Nanobody mutations against an Actinomadura fibronectin type III domain

The surface covered by this nanobody combined a loop bearing exposed phenylalanine and tryptophan rings, a nearby tryptophan and arginine, and a stretch of threonine-rich strand. It belonged to a fibronectin type III domain-containing protein from Actinomadura, and the sequence used may be just one domain of it. Every structure and outcome here reflects a computer model's view of the interface, and none was measured in a lab.

Target sequence: MAVTTDTGKPESIAKPNVEKPDGTSGTVEVTWTQTWDRDNRNLTYEVILDAETVVHSVEAGSRFWDLRTMTYTDTGLAPGTVHTYSIRAVDPFGNGNWSAQSDPVSG

Starting nanobody: QVQLVESGGSLVQPGGSLRLSCAASGRTSEIDVVGWFRQAPGKEREFVAAILWIDDYTNYADSAKGRFTLSRDNTKNTVYLQMNSLKPDDTAVYYCAARLKPRLPGVPQILSYWGQGTQVTVSS

In silico complex, binder last:
Amino acid sequence: MAVTTDTGKPESIAKPNVEKPDGTSGTVEVTWTQTWDRDNRNLTYEVILDAETVVHSVEAGSRFWDLRTMTYTDTGLAPGTVHTYSIRAVDPFGNGNWSAQSDPVSG
Amino acid sequence: QVQLVESGGSLVQPGGSLRLSCAASGRTSEIDVVGWFRQAPGKEREFVAAILWIDDYTNYADSAKGRFTLSRDNTKNTVYLQMNSLKPDDTAVYYCAARLKPRLPGVPQILSYWGQGTQVTVSS
Repeated sequence: MAVTTDTGKPESIAKPNVEKPDGTSGTVEVTWTQTWDRDNRNLTYEVILDAETVVHSVEAGSRFWDLRTMTYTDTGLAPGTVHTYSIRAVDPFGNGNWSAQSDPVSG
Repeated sequence: QVQLVESGGSLVQPGGSLRLSCAASGRTSEIDVVGWFRQAPGKEREFVAAILWIDDYTNYADSAKGRFTLSRDNTKNTVYLQMNSLKPDDTAVYYCAARLKPRLPGVPQILSYWGQGTQVTVSS
């Protein structure tokens, strides 16, 4: 496998944590840790439902020594349905890195 | 657990040079980032420079660029901050800090281990 030293994409990003807020049907709280990018301080985080649908997008800055958590609450899920979430971190030029899928969670 | 000990702080004239050392001990194989920060009296602690352990990628605060150089020695357990063209505004206690490789997803990845600091004074 060839190793490239300059891909221009954000560094790897861990799968998000998912949980249901107390007492709510159809709602999932999605939490992830920022990643960073050698060329760009600000990244856009896309929250992706079922590996397919971007349900949220937010921009935030980071530095490689100071990676914070971010949270999004998804709503409107049909009760009893099972879902996963992933995060894609995207630089201002469209280069991205994808997390793995979360553990399954019910709507 | 990691212990960090800074050394090399001294009194120096404006325009002078100084080399700070940060010696790490303990579970040093788990370190993934080392940074230097400084705090002047009455001011908040501020970032100076940091190095990513895996490939020696470095980043500098604007106030340090072109004057300060971060490096590691061959043992990889000591980080140096070479400070040239020192100014009175560089007067501060300088702290070394380290982050360990993350063990759990979803937690903040911040500098968790700090040295006790070394005083740098730039005065005529």

Residues are numbered sequentially along each chain, without an antibody numbering scheme. At the start, binder residues Val33 (CDR1), Phe47 (framework), Ala50, Leu52, Tyr57 and Asn59 (CDR2), and Leu111 (CDR3) gathered around the target's Phe64 and Trp65. CDR2 also reached the target's Trp36 and Arg38, while CDR3 ran past its Thr33, Leu67 and Thr69. Each candidate was made from, and compared with, the parent sequence, meaning the best design up to that point.

Arg99Lys/Gly106Leu, both in CDR3, was predicted to be harmless but no improvement. Arg99 had hydrogen bonded to the backbone of target Phe64, which the shorter lysine only grazed. Leu106 lay against target Asn17, and the backbone hydrogen bonds from binder positions 106 and 107 to target Thr33 disappeared. New packing may have offset the lost bonds. The starting design remained the parent.

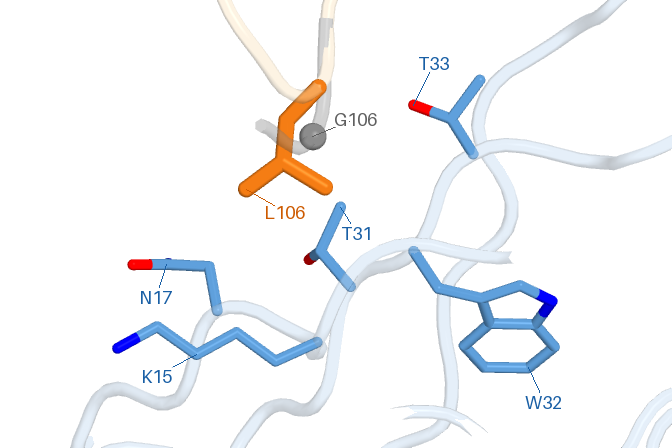
Gly106Leu near target Asn17, Thr31, Trp32 and Thr33, with the old side chain in gray, the new one in orange and target residues in blue. Only one of the repeated predictions is pictured each time, with dashes for its possible hydrogen bonds; the text counts only contacts that most of the models share.

Gly106Ile was predicted to bind more tightly and became the parent sequence. Glycine had offered a backbone hydrogen bond to target Thr33, whereas isoleucine packed against the target's Thr31 and Trp32. Its branched, nonpolar side chain probably covered strand surface that glycine could not, and may also have stiffened CDR3.

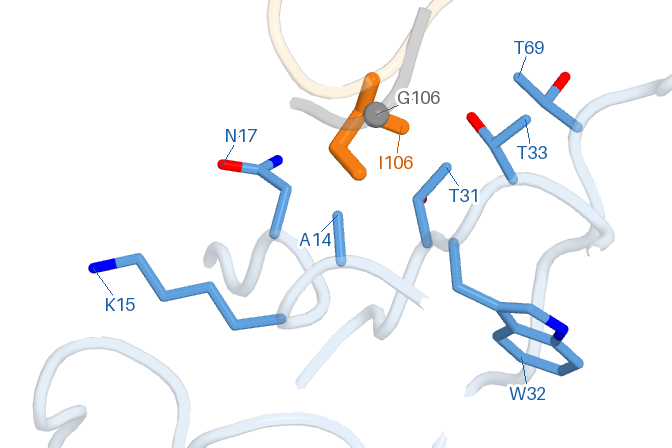
Gly106Ile beside target Thr31, Trp32 and Thr33.

Ile106Ser/Ile110Leu, again in CDR3, underperformed in silico and was dropped. Serine regained the backbone bond to target Thr33 but gave up the packing on Thr31 and Trp32. Leu110 kept isoleucine's contact with target Asp66 and lost the one with Arg68. Binder Pro105 picked up target Ala14, while Gln109 came away from target Thr33. Reduced packing was a plausible cause, though either mutation could have been responsible.

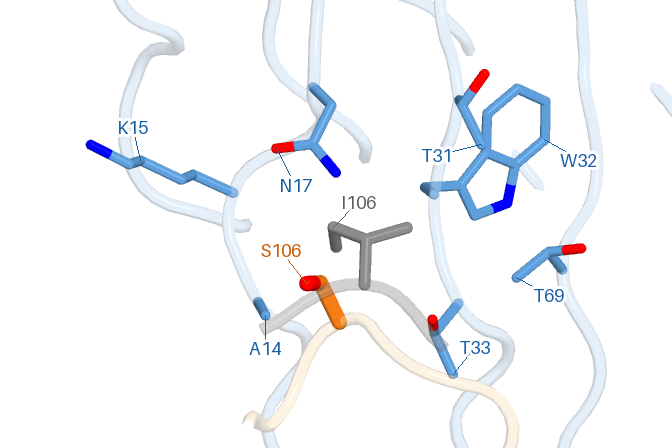
Ile106Ser with target Ala14, Thr31, Trp32 and Thr33.

With Ile106His/Val107Asn, the nanobody was predicted to bind more weakly, so the parent stayed. Histidine likewise traded the packing on target Thr31 and Trp32 for a backbone bond to Thr33. Asn107 preserved valine's bond to that threonine, as a main-chain interaction can. Further along CDR3, Pro108 left target Thr69 and Gln109 left Thr33, suggesting that the more polar loop sat less snugly.

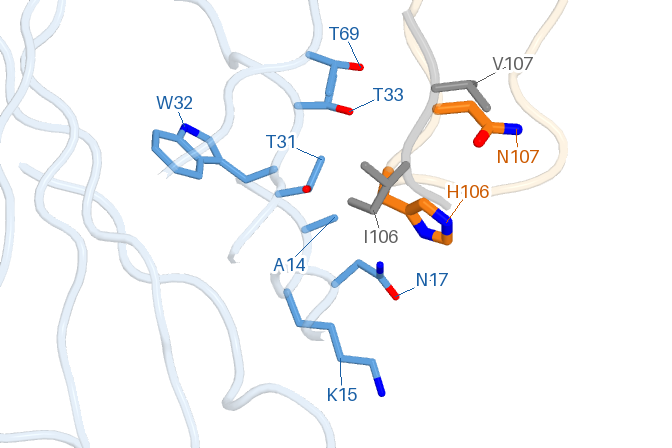
Ile106His/Val107Asn alongside target Thr31, Trp32, Thr33 and Thr69.

Asp55Phe in CDR2 performed about as well as the parent in silico and was not kept. The aspartate had formed a salt bridge with target Arg38, while phenylalanine found no lasting partner. Binder Tyr57 also lost its hydrogen bond to the Arg38 backbone. These polar links apparently added little, as often happens where water competes for them.

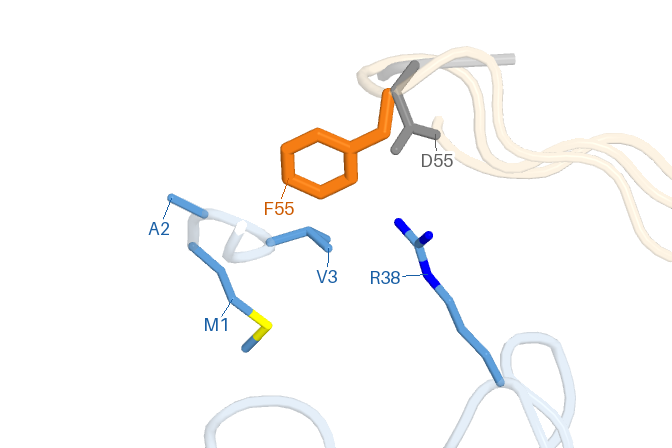
Asp55Phe with target Arg38 and the N-terminal Met1, Ala2 and Val3.

Asp55Leu/Ile106His left predicted binding essentially unchanged, and the parent was retained. Leu55 exchanged the salt bridge to target Arg38 for packing on Trp36. His106 moved from isoleucine's site on target Thr31 and Trp32 to Pro16 and Asn17, and binder Asn59 gained contact with target Phe64. Histidine could therefore be accommodated at 106 in this pairing, perhaps because the new packing made up for the old.

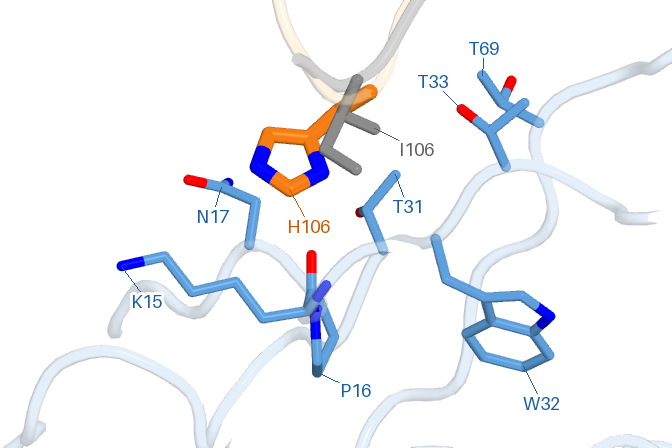
Ile106His among target Pro16, Asn17, Thr31 and Trp32.

Tyr57Arg in CDR2 was predicted to be very harmful and was discarded. Tyrosine had rested against the target's Trp36, Arg38 and Phe64 and hydrogen bonded to the Arg38 backbone. The variant could not be placed reliably, so its contacts were unknown. Losing a flat ring between aromatic neighbors was a likely cause, possibly compounded by a positive charge next to Arg38.

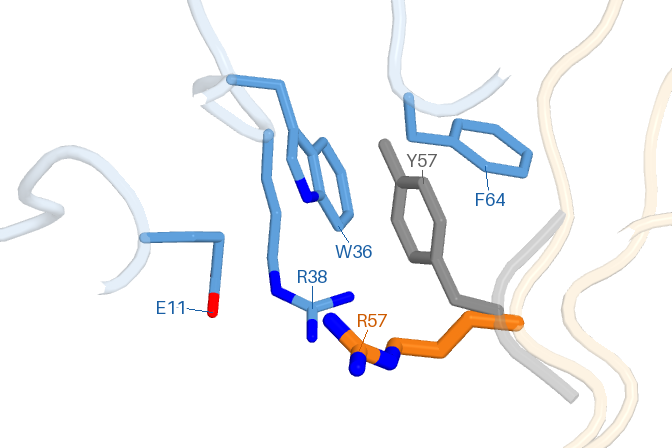
Tyr57Arg, laid onto the parent's pose, with target Trp36, Arg38 and Phe64.

Ile54Arg, also in CDR2, outperformed the parent in silico and replaced it. Isoleucine had made no consistent contact with the target, but the long arginine reached target Glu11 and formed a salt bridge. It also came close to the like charge of target Arg38. The new ion pair seemed to outweigh that repulsion, at a position with no packing to lose.

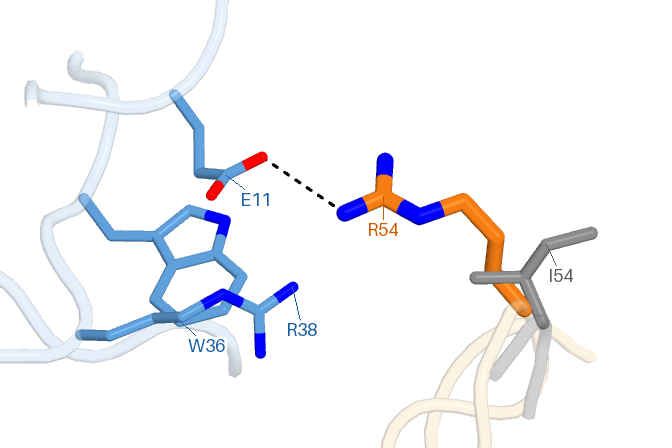
Ile54Arg with target Glu11, Trp36 and Arg38.

The CDR3 pair Ile110Asn/Leu111Tyr was predicted to bind far more weakly and was set aside. Asn110 lost isoleucine's contact with target Arg68, and Tyr111 hydrogen bonded to the backbone of target Trp65, where leucine had packed against that residue. Binder Asn59 gained a hydrogen bond to Trp65, and Pro105 met target Lys15. However, Arg54 moved away from target Glu11 and Arg38, and Ile106 from Trp32. Changes so widespread suggested that the whole binder had shifted.

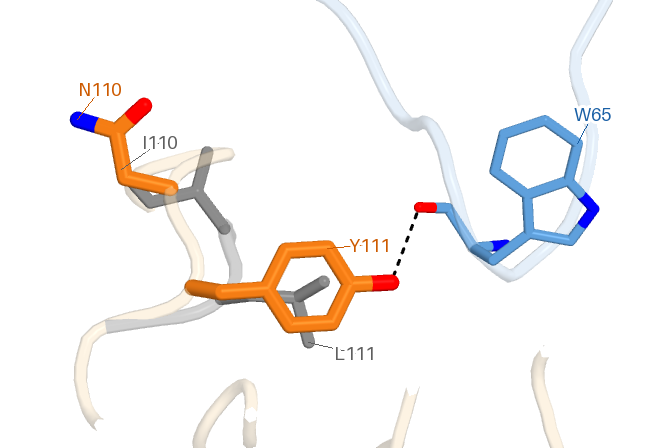
Ile110Asn/Leu111Tyr at target Trp65, with the old binder laid onto the new pose.

Ile106Leu/Ile110Thr underperformed badly in silico and was not carried forward. In the current parent, Ile106 touched the target's Asn17, Thr31 and Trp32, and leucine kept all but Thr31. Thr110 lay on target Asp66 instead of Arg68, and binder Val107 lost its backbone bond to target Thr33. These modest changes did not fully explain so large a drop.

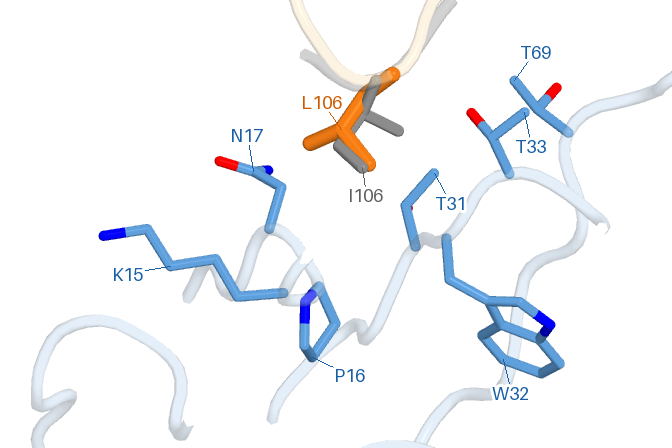
Ile106Leu next to target Asn17, Thr31, Trp32 and Thr33.

Much weaker binding was predicted for Asn59Gly/Ile106Pro, which was also dropped. In CDR2, Asn59 had packed on target Phe64, while glycine only brushed Phe64 and Trp65. In CDR3, Pro106 held none of isoleucine's contacts, although binder Pro105 reached target Ala14. Packing was thus stripped from separate parts of the interface, and proline's restricted backbone may have reshaped the loop as well.

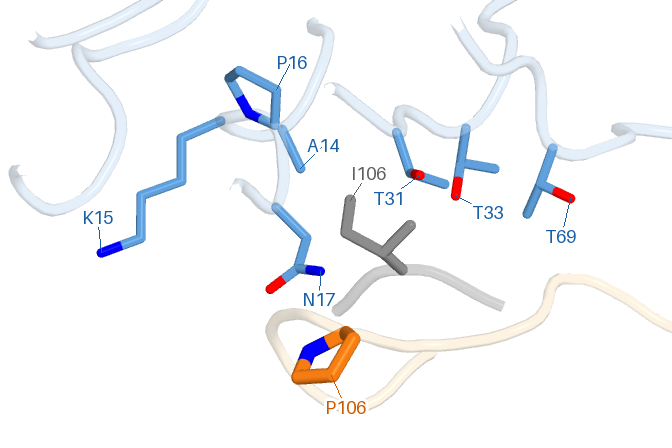
Ile106Pro with target Ala14, Asn17, Thr31 and Thr33.

Arg99Tyr was predicted to be severely harmful, leaving the parent in place. The arginine had donated a hydrogen bond to the backbone of target Phe64, and the tyrosine variant yielded no trustworthy complex. Since lysine had been tolerated in an earlier pair without that bond, the problem was more likely the rigid, bulky ring or the missing positive charge.

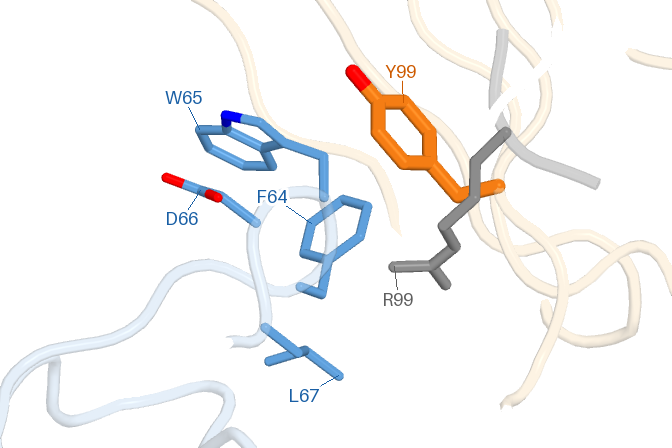
Arg99Tyr near target Phe64, Trp65, Asp66 and Leu67.

Ala50Asp in CDR2 fell far below the parent in silico and was rejected. The alanine methyl group had sat against the target's Phe64 and Trp65, and with aspartate the binding arrangement was uncertain. A larger, charged group under those rings would probably have crowded them and shed its water without finding a partner.

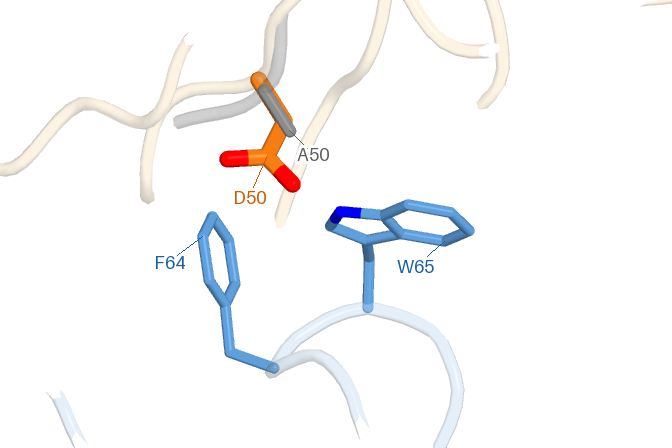
Ala50Asp, laid onto the parent's pose, beside target Phe64 and Trp65.

Asn59Tyr was predicted to be harmless, with no gain to justify changing the parent. Asparagine had packed on target Phe64, whereas tyrosine packed on Arg63 and Trp65 and hydrogen bonded to Arg63. The position evidently had room for a ring, but the new contacts seemed only to substitute for the old.

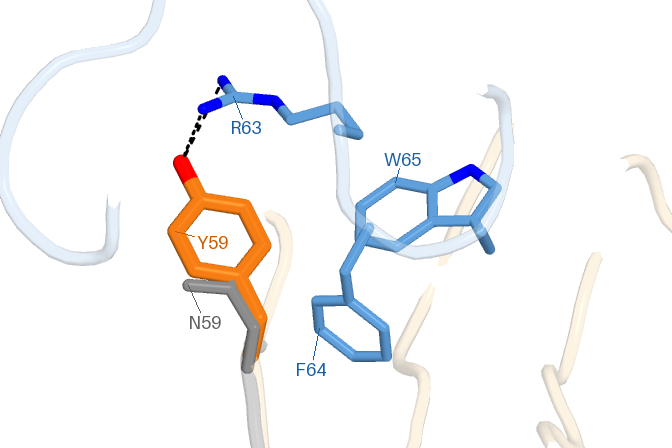
Asn59Tyr with target Arg63, Phe64 and Trp65.

The Tyr57Asp candidate was predicted to bind much more weakly and was not adopted. No dependable pose emerged once tyrosine's packing on the target's Trp36, Arg38 and Phe64 was removed. Aspartate might in principle have paired with Arg38, yet both charges had now fared poorly at this position, which pointed to the missing ring as the shared cause.

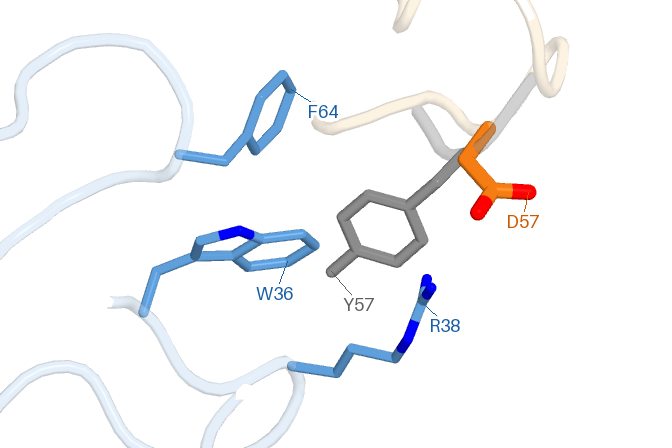
Tyr57Asp, laid onto the parent's pose, among target Trp36, Arg38 and Phe64.

For Leu111Lys, the predicted effect was strongly harmful, and the parent was kept. Leucine had supplied a nonpolar surface against target Trp65, and the lysine variant had no convincing placement on the target. Although lysine can interact favorably with aromatic rings, a flexible, charged chain was probably a poor replacement in this hydrophobic cluster.

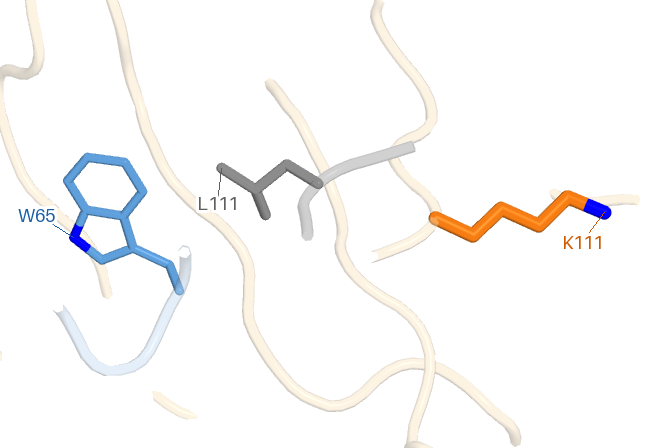
Leu111Lys, laid onto the parent's pose, next to target Trp65.

Pro108Tyr/Ile110Val in CDR3 underperformed by a wide margin in silico and was discarded. Proline had packed on target Thr69, while tyrosine lay on Arg68, previously the partner of Ile110. The smaller Val110 merely skimmed the target's Trp65 and Asp66, and binder Val107 lost its backbone bond to target Thr33. The loop may have been pulled off the strand, though neither mutation was tested alone.

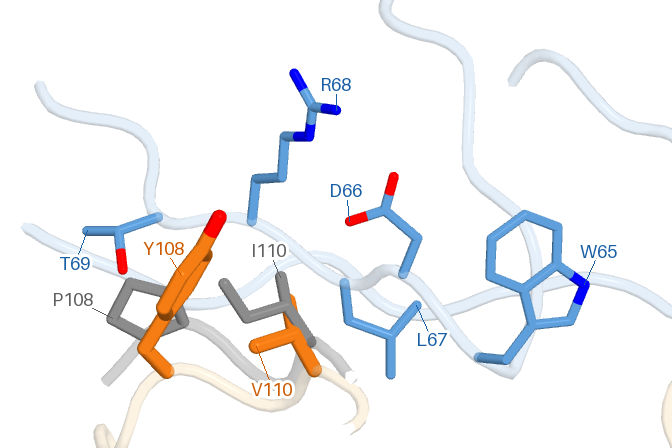
Pro108Tyr/Ile110Val along target Trp65, Asp66, Arg68 and Thr69.

Leu104Asp/Pro108Asp, both in CDR3, was predicted to bind more tightly and became the parent sequence. Position 104 made no persistent target contact before or after. Where proline had simply rested on target Thr69, Asp108 packed and formed a salt bridge with Arg68, and hydrogen bonded to both the backbone and side chain of Thr69. Binder Pro105 gained packing on target Ala14 and a backbone bond to Thr33, and Ile110 added contact with target Asp66. A carboxylate suited these partners well, but the gain could be credited only to the pair.

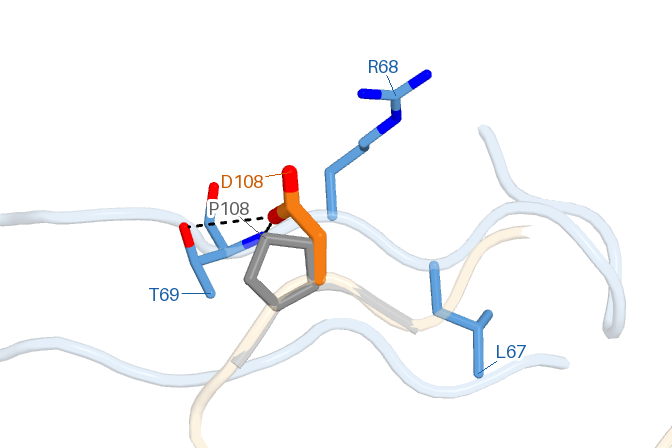
Pro108Asp with target Leu67, Arg68 and Thr69.

Tyr57Met was predicted to be highly harmful and was not kept. The binder took up a different pose, in which methionine had left the target's Trp36, Arg38 and Phe64 and only glanced off its Ala100. Hydrophobic character alone thus appeared insufficient, consistent with a need for tyrosine's broad, rigid ring.

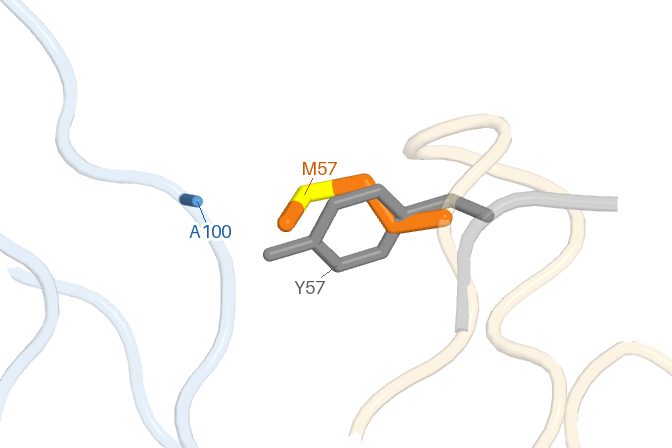
Tyr57Met near target Ala100, with the old binder laid onto the new pose.

The best design overall carried Ile54Arg/Leu104Asp/Gly106Ile/Pro108Asp. It far outperformed the starting nanobody in silico, and its interface was modelled with confidence.

Final nanobody: QVQLVESGGSLVQPGGSLRLSCAASGRTSEIDVVGWFRQAPGKEREFVAAILWRDDYTNYADSAKGRFTLSRDNTKNTVYLQMNSLKPDDTAVYYCAARLKPRDPIVDQILSYWGQGTQVTVSS

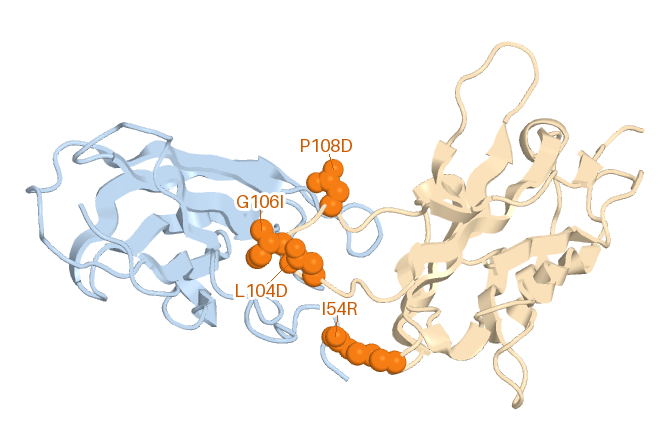
The whole final complex, with the target in pale blue, the binder in pale orange and side chains that differ from the start as orange spheres.

Overall, the predictions favored a close, largely nonpolar fit around the target's Phe64, Trp65 and Trp36. On the binder, that meant tyrosine at 57, a small alanine at 50 and leucine at 111, supported by the untested Val33, Phe47 and Leu52. Position 99 appeared to suit a long, flexible, positive side chain. Along the target's strands, the preferred CDR3 had isoleucine at 106 against Thr31 and Trp32, with main-chain hydrogen bonds to Thr33 and Leu67. Isoleucine at binder 110, against target Arg68, also seemed worth keeping, although it was only ever replaced alongside another mutation.

Charges were favored where they met a complementary partner: binder Arg54 with target Glu11, and binder Asp108, introduced together with Asp104, with target Arg68 and Thr69. Binder positions 55 and 59 tolerated larger side chains without a predicted gain. The predictions argued against replacing the Tyr57 ring with a charged or flexible chain, putting a charge at 50 or 111, placing tyrosine at 99, or giving up CDR3 packing for a backbone hydrogen bond alone.